The binder covers a patch of the transposase IS200-like domain-containing protein in which β-strands, rich in aliphatic and tyrosine side chains, are flanked by a helix and a hydrophobic stretch near the C-terminus. It is an antibody Fv, and the candidates below form a ranked series of its variants, each compared with the incumbent, the best design so far. All structures and outcomes here are predictions from a model, and none has been checked in the laboratory.

Target sequence: MANTYTQIYIQVIFAVQGRQNLIRNDWKDALYKYITGIVKGQNQKLYIVNGIPNHIYILLSLRPAIALSDLVRNIKANSSKFINKRDWIRGKFQWQEGFGAFSPIVFLLR

Starting design: VH: QITLKESGPTLVKPTQTLTLTCTVSGFSLDDYYVNWIRQPPGKALEWLGVIIDEELTLYNAAFMSRLTITKDNSKNQVVLTMNNMDPVDTATYYCARMPQGTGKLYFDYWGQGTLVTVSS VL: DIQMTQSPSSLSASVGDRVTITCKASQDISSNLAWYQQKPGKAPKLLIYDASSRFTGVPDRFSGSGYGTDFTFTISSLQPEDIATYFCQQYVILPLTFGQGTKLEIK

Computed backbone of the complex, before any changes:
């Protein structure tokens, strides 16, 4: 029978608090895999995650019934906990408040 | 064995539409992204775009108005369509495989390429 | 867009020489850099990813280093079969962009 589903494709961008260069090359892949798992656990699909030491860029699809802000909050909360549990950095890792969201119809991960 | 192979016309007249087909084997289009890249004679490679999902394709903005990339998983094919060809579009066209997942936007396997000449 | 600038544009060296090619990104790309070998008339082959990791089957004489904007590709002992053009590629931001290439010839 008919599936009524709408997927919205979104690029999400968020930064480390204060744009500190804290995401090191030796553990960034573990972080990316963890973020992928968070998105999958929310029954959403992640297509691309990448970044630099102070930013994360994500291309994902979102069902409209789920608020993007709730998904991003869940990603940030669980990924910061994951980082801090590993003692990968000196001090406490925190994400910057807020995030950017952009339509990828003319997609540029910028 | 992982293979990608480009097929289609090798000569196109200006203003015509180019259609190239990339046929893959040894991997699933559900597990890897296929990109189109071209190389004009003696020049740097130019990334054209990638098909992420049947309804989601990402394009280089410089070519976006003229490009369509589609895929057919049942045929193991990814198709490039490029409208309004011009002599400056003469290049070798490659399809290339990109791993899915995190931080891996490089091309681990390439097709042999096909030279497309745009000439009267 | 991120521009990738390679140096030198061409290079002649003898078998057994150490060869060094540089690649500079117009902005910070962290370690999101790949190196390719393209022999005349052939498709590029991936040699190095993540700035310094060798792809499967790539000989030990090929290596890469660098972080941020300045990257180096090295052939420790040049072999006759290494005649090719070498390209860098950034993959931090779309569009994916390539260096202009360095053509390597044997003296």
């Amino acid at each position: 029978m008919a599936n009524t589903y709408t997927q919205i494709y979104i690029q999400v961008i968020f930064a480390v608090q204060g744009r500190q260069n804290l995401i090191r090359n030796d553990w960034k892949d573990a972080l990316y895999k963890y973020i992928t798992g968070i998105v999958k656990g929310q029954n959403q699909k992640l297509y691309i995650v990448n970044g630099i030491p102070n930013h994360i860029y994500i291309l994902l699809s979102l069902r409209p019934a789920i608020a993007l802000s709730d998904l991003v909050r869940n990603i940030k909360a669980n990924s910061s906990k994951f980082i801090n549990k590993r003692d990968w950095i000196r001090g406490k890792f925190q994400w910057q408040e807020g995030f950017g969201a952009f339509s990828p119809i003319v997609f540029l991960l910028r | 064995q992982i293979t990608l192979k480009e097929s289609g016309p090798t000569l196109v007249k200006p203003t015509q539409t180019l259609t190239l087909t990339c046929t893959v084997s040894g991997f699933s289009l559900d597990d890897y992204y296929v990109n189109w890249i071209r190389q004009p004679p003696g020049k740097a490679l130019e990334w054209l775009g990638v098909i992420i999902d049947e309804e989601l394709t990402l394009y280089n903005a410089a070519f976006m108005s003229r490009l369509t990339i589609t895929k057919d998983n049942s045929k193991n094919q990814v198709v490039l369509t490029m409208n309004n060809m011009d002599p400056v579009d003469t290049a070798t066209y490659y399809c290339a495989r990109m791993p899915q997942g995190t931080g891996k936007l490089y091309f681990d396997y390439w097709g042999q390429g096909t030279l497309v000449t745009v000439s009267s | 867009d991120i521009q990738m600038t390679q140096s030198p544009s061409s290079l002649s060296a003898s078998v057994g020489d150490r060869v060094t090619i540089t690649c500079k990104a117009s902005q910070d790309i962290s370690s999101n850099l790949a190196w390719y070998q393209q022999k005349p008339g052939k498709a590029p082959k991936l040699l190095i990813y993540d700035a310094s990791s060798r792809f499967t089957g790539v000989p030990d004489r090929f290596s890469g280093s660098g972080y941020g904007t300045d990257f180096t590709f090295t052939i420790s002992s040049l072999q006759p079969e290494d005649i090719a053009t070498y390209f860098c590629q950034q993959y931090v931001i779309l569009p994916l962009t390539f260096g202009q290439g360095t053509k390597l010839e044997i003296k």

Numbering is sequential along each chain and follows no antibody scheme. Binder residues are marked VH or VL.

The first candidate changes VH leucine 56 to isoleucine, in CDR-H2, where the leucine rests against target Tyr9 and Leu59. It underperforms the starting design in silico by a wide margin. No reliable binding mode emerges, so the new contacts are unknown. Since the two residues are hydrophobic isomers, shape is the likely issue: isoleucine branches closer to the backbone.

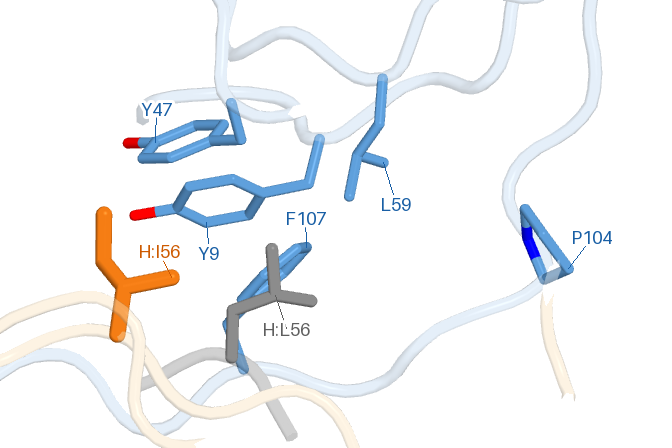
VH leucine 56 to isoleucine, with the old side chain in gray, the new one in orange and target residues, including Tyr9, Tyr47 and Leu59, in blue. Here and below, any dashes link polar atoms that lie close in one sampled model; the discussion ignores those that don't recur across predictions.

The same contacts with target Tyr9 and Leu59 are at stake in the mutation of VH leucine 56 to proline. In silico, this candidate underperforms badly, and its placement on the target is uncertain. Proline has less reach than leucine and restricts the backbone, either of which could disturb the fit of the loop.

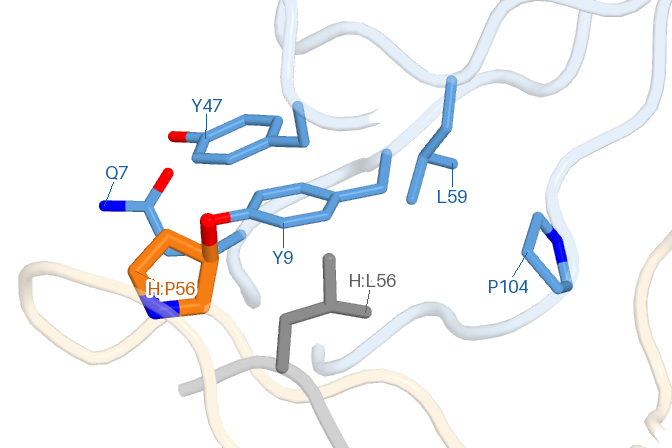
VH leucine 56 to proline, near target Tyr9, Tyr47 and Leu59.

Also in CDR-H2, a candidate takes VH isoleucine 52 to tryptophan. The isoleucine lies against target Tyr47 and Leu59. The variant falls far behind the incumbent in silico and yields no trustworthy complex. A plausible reading is that the indole is too large for a space that accommodates an aliphatic side chain.

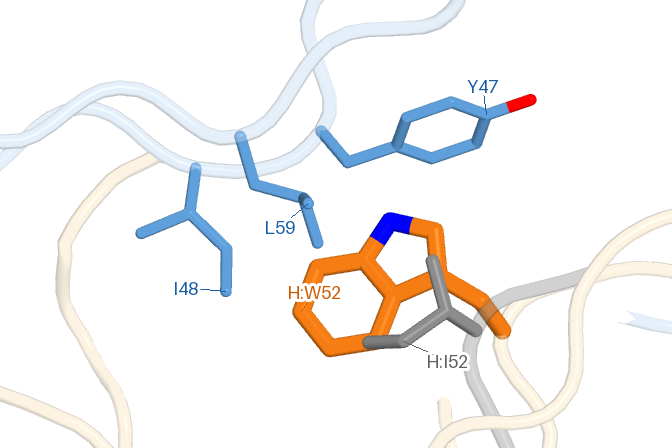
VH isoleucine 52 to tryptophan, with target Tyr47, Ile48 and Leu59.

Mutating VH aspartate 53 to tryptophan replaces a CDR-H2 residue that hydrogen-bonds to target Tyr9 and Tyr47 and also leans on the latter. The candidate heavily underperforms in silico. Its geometry cannot be assigned with confidence, but tryptophan cannot accept hydrogen bonds as a carboxylate does, and its bulk may crowd the tyrosines.

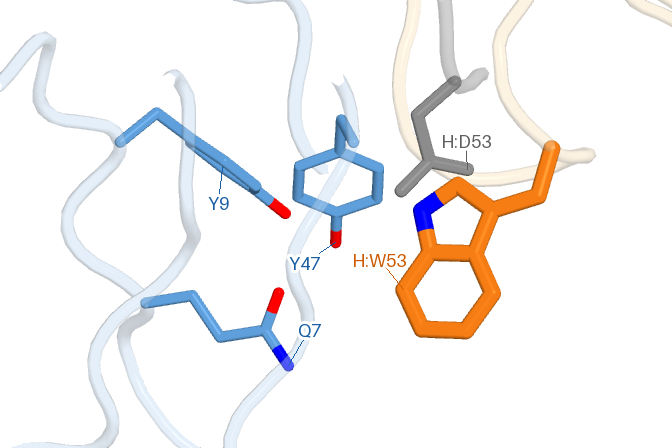
VH aspartate 53 to tryptophan, with target Gln7, Tyr9 and Tyr47.

In CDR-L3, VL valine 92 to asparagine alters a residue that only grazes target Asn50, Gly51, Ile52 and Leu109. This mutation underperforms in silico, so the starting design remains the incumbent. With no dependable structure for the variant, contacts do not explain the result. The branched valine may help to shape the loop.

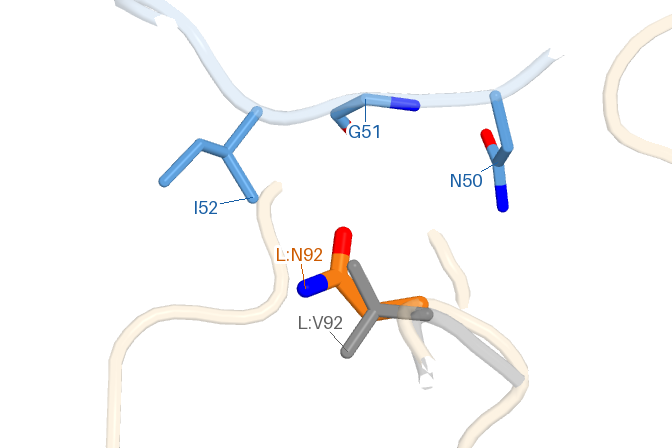
VL valine 92 to asparagine, beside target Asn50, Gly51 and Ile52.

Further along CDR-L3 comes VL leucine 94 to proline, where the leucine sits against target Phe107. The candidate outperforms the starting design in silico and becomes the incumbent. The proline makes no persistent target contact in this model, but the backbone of VL Val92 gains a hydrogen bond to target Asn50, and VH Leu56 now meets target Tyr47. VL Asp50 is no longer close to the like charge of target Asp29, while VH Asp53 loses its bond to target Tyr9. Proline probably acts indirectly, holding the loop in a suitable conformation.

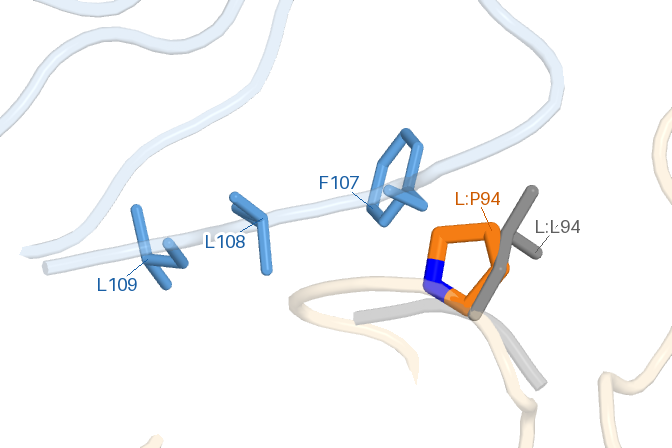
VL leucine 94 to proline, with target Phe107, Leu108 and Leu109.

With VL Pro94 carried forward, the next mutation is VH leucine 56 to methionine. Here the leucine touches target Tyr9, Tyr47, Leu59 and Pro104. Methionine underperforms it in silico. The new side chain keeps these partners except for Tyr47, and VH Asp53 regains its bond to target Tyr9. Taken with isoleucine and proline, this suggests that the site prefers leucine's particular shape over hydrophobicity alone.

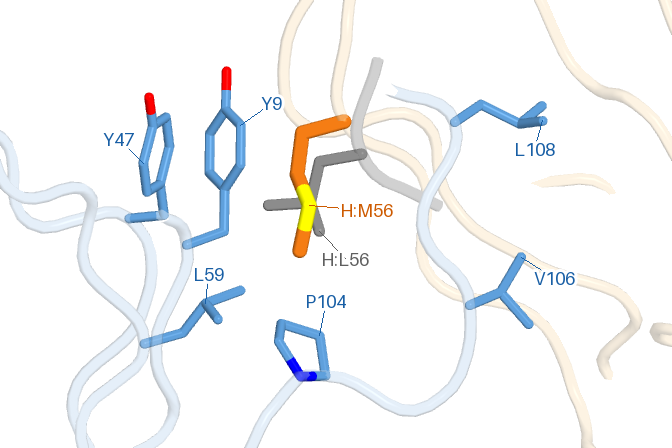
VH leucine 56 to methionine, among target Tyr9, Tyr47, Leu59 and Pro104.

VL serine 31 to tyrosine changes a CDR-L1 residue that hydrogen-bonds to target Asn25 and to Lys28 on the target's helix. The incumbent outperforms this candidate in silico. Tyrosine rests against Asn25 but makes neither bond, so a small hydroxyl-bearing side chain seems better matched to this polar spot.

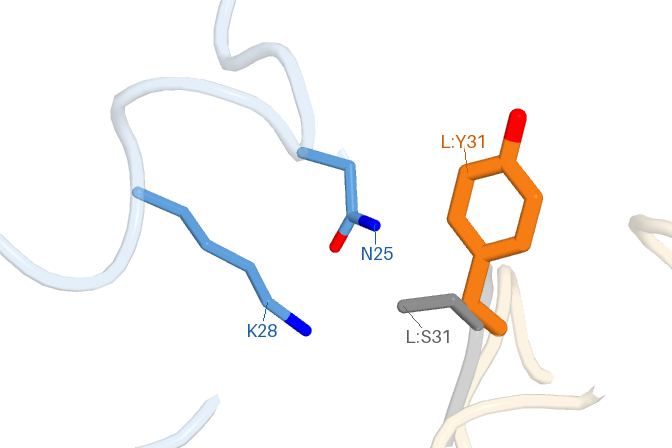
VL serine 31 to tyrosine, with target Asn25 and Lys28.

Another candidate converts VL proline 94 to tyrosine, at a position with no lasting target contact in the incumbent. It underperforms severely in silico. The tyrosine reaches target Ile48 and VL Ser30 picks up target Pro53, but the backbone bond from VL Val92 to target Asn50 disappears. That bond is also absent with leucine at VL 94, which supports the idea that proline organizes the loop.

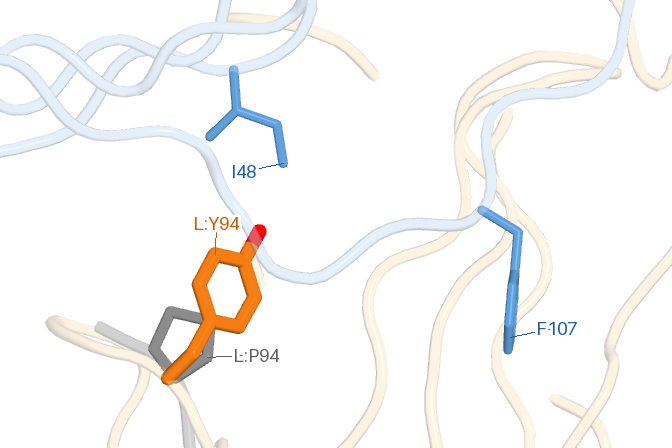
VL proline 94 to tyrosine, with target Ile48 and Phe107.

In CDR-H3, VH leucine 105 to tyrosine replaces a side chain nestled against target Ile48. The resulting design underperforms in silico. Tyrosine touches target Ile48, Val49 and Asn50 and hydrogen-bonds to the Val49 backbone, and VL Asn32 gains a bond to target Asn50. However, VH Leu56 parts from target Tyr47, and VL Val92 from target Ile52. Making room for the ring may cost packing elsewhere.

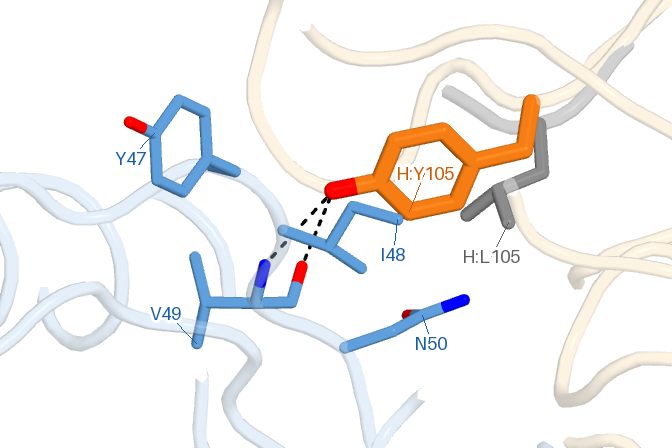
VH leucine 105 to tyrosine, alongside target Ile48, Val49 and Asn50.

The mutation of VH isoleucine 52 to leucine moves a methyl branch in the side chain that contacts target Tyr47 and Leu59. In silico it outperforms the incumbent, and it is carried forward with VL Pro94. The leucine retains only Tyr47. Around it, VH Asp53 forms a salt bridge with target Lys45 and VH Leu58 meets target Phe107, while VL Asn32 bonds to target Asn50. Contacts lapse between VH Leu56 and target Leu59 and between VL Val92 and target Ile52. Unlike tryptophan, leucine adds no bulk, and its shape may let neighboring residues settle more favorably.

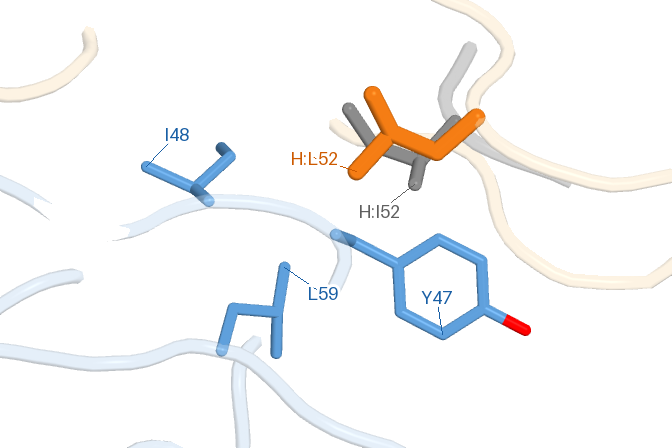
VH isoleucine 52 to leucine, with target Tyr47, Ile48 and Leu59.

The same exchange in CDR-L3, VL isoleucine 93 to leucine, affects a residue that lies against target Tyr57, Phe107 and Leu108 and bonds to Tyr57 through its backbone. The candidate is about level with the incumbent in silico and is not retained. Leucine keeps just the packing against Tyr57, which VL Val92 now also touches, and VH Leu58 loses target Phe107. The thinner contacts do not account for the even result, though the position appears to tolerate either isomer.

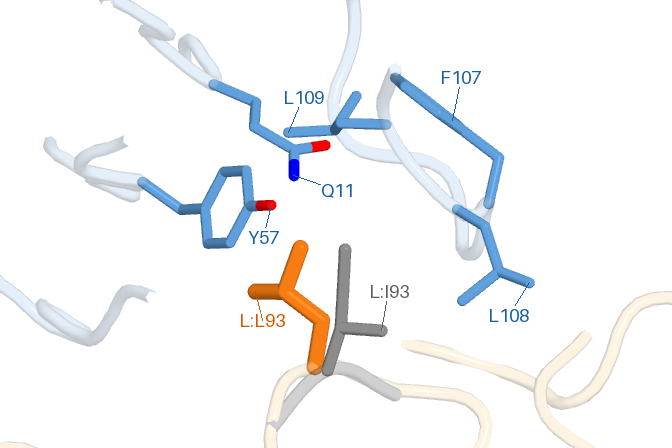
VL isoleucine 93 to leucine, near target Tyr57, Phe107 and Leu108.

In CDR-L1, a candidate changes VL aspartate 28 to threonine. The aspartate makes only glancing contact with target Ile52, Pro53 and Leu109. Threonine outperforms it in silico, making this design the incumbent. The new residue settles against target Ile52, while framework VL Tyr67 loses contact with target Pro53. The gain could come from the added packing or from removing a charge beside nonpolar residues.

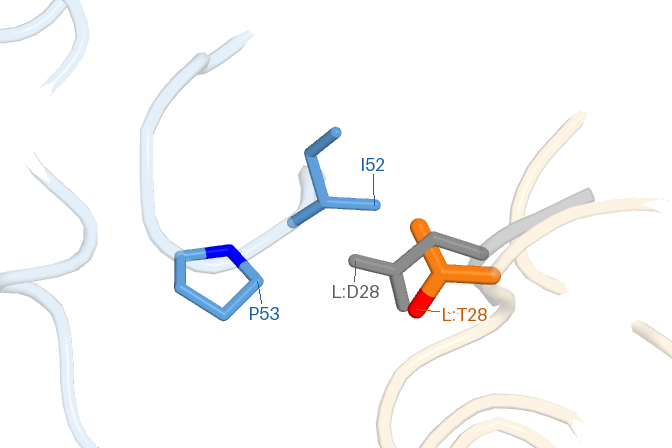
VL aspartate 28 to threonine, with target Ile52 and Pro53.

Changing VL threonine 28 to glycine removes the side chain that meets target Ile52. The two designs roughly tie in silico, and threonine stays. Glycine scarcely brushes Ile52, which suggests that threonine's advantage over aspartate owes more to the absent carboxylate than to packing.

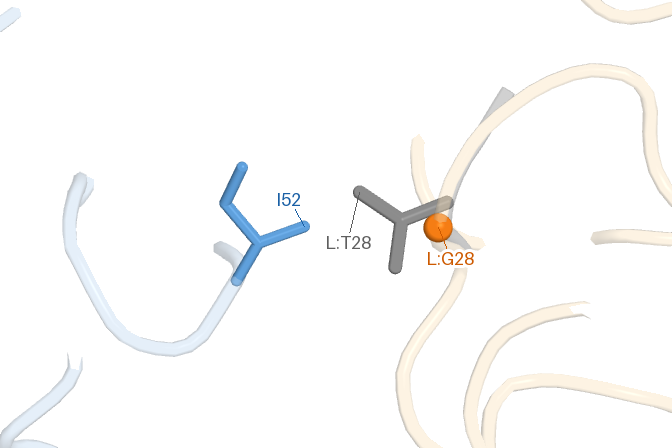
VL threonine 28 to glycine, beside target Ile52.

VH leucine 105 to glycine removes the CDR-H3 side chain that covers target Ile48. This candidate underperforms greatly in silico. Glycine holds no stable target contact, VH Leu58 leaves target Phe107, and VL Val92 loses its backbone bond to target Asn50. A new bond from VL Asn32 to the target Gly51 backbone and contact between VL Tyr67 and target Pro53 apparently do not compensate. Given the tyrosine result, this position probably needs a medium-sized hydrophobic group.

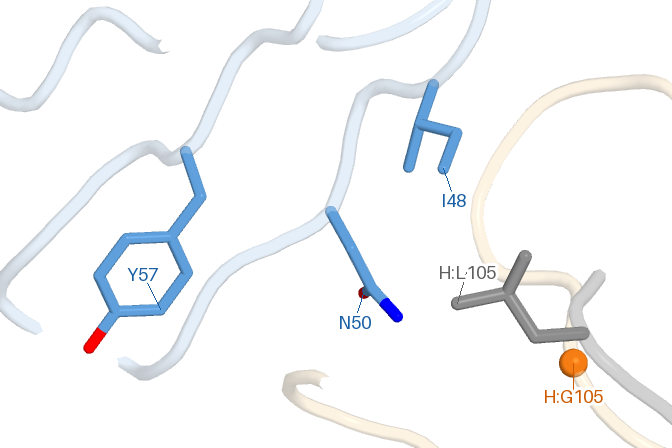
VH leucine 105 to glycine, with target Ile48, Asn50 and Tyr57.

The best design overall combines VL leucine 94 to proline, VH isoleucine 52 to leucine and VL aspartate 28 to threonine. It far outperforms the starting design in silico, and its interface is predicted with confidence.

Final design: VH: QITLKESGPTLVKPTQTLTLTCTVSGFSLDDYYVNWIRQPPGKALEWLGVILDEELTLYNAAFMSRLTITKDNSKNQVVLTMNNMDPVDTATYYCARMPQGTGKLYFDYWGQGTLVTVSS VL: DIQMTQSPSSLSASVGDRVTITCKASQTISSNLAWYQQKPGKAPKLLIYDASSRFTGVPDRFSGSGYGTDFTFTISSLQPEDIATYFCQQYVIPPLTFGQGTKLEIK

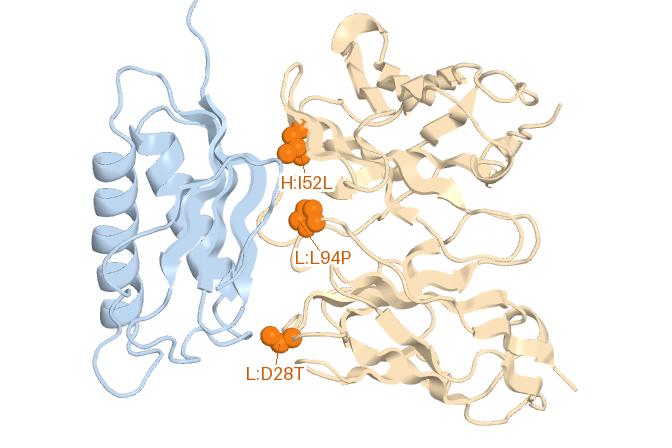
The whole final complex, with the target in pale blue, the binder in pale orange and the side chains that differ from the start as orange spheres.

Against this target, the predictions favor a binder that hydrogen-bonds along the strand from Tyr47 to Asn50 and surrounds it with closely fitted aliphatic side chains. In the final model, VH Tyr33 and VH Gly103 bond to the backbones of target Tyr47 and Val49, respectively, while VL Asn32 and the backbones of VL Tyr91 and Val92 engage target Asn50. Leucine is the preferred residue among those tried at VH 52 and 56, around target Tyr47, and at VH 105, over target Ile48. CDR-L3 does best with valine at VL 92, isoleucine or leucine at VL 93 against target Tyr57, and proline at VL 94, which touches target Phe107 in the final complex.

Compact polar residues carry other contacts: VH Asp53 pairs with target Lys45 and Tyr47, VL Ser31 with target Asn25 and Lys28, and VL Asp50 with that same lysine. Beside target Ile52, a small uncharged residue is favored at VL 28. The predictions argue against tryptophan at VH 52 or 53, tyrosine at VL 31, VL 94 or VH 105, reshaping VH Leu56, and stripping the side chain from VH 105.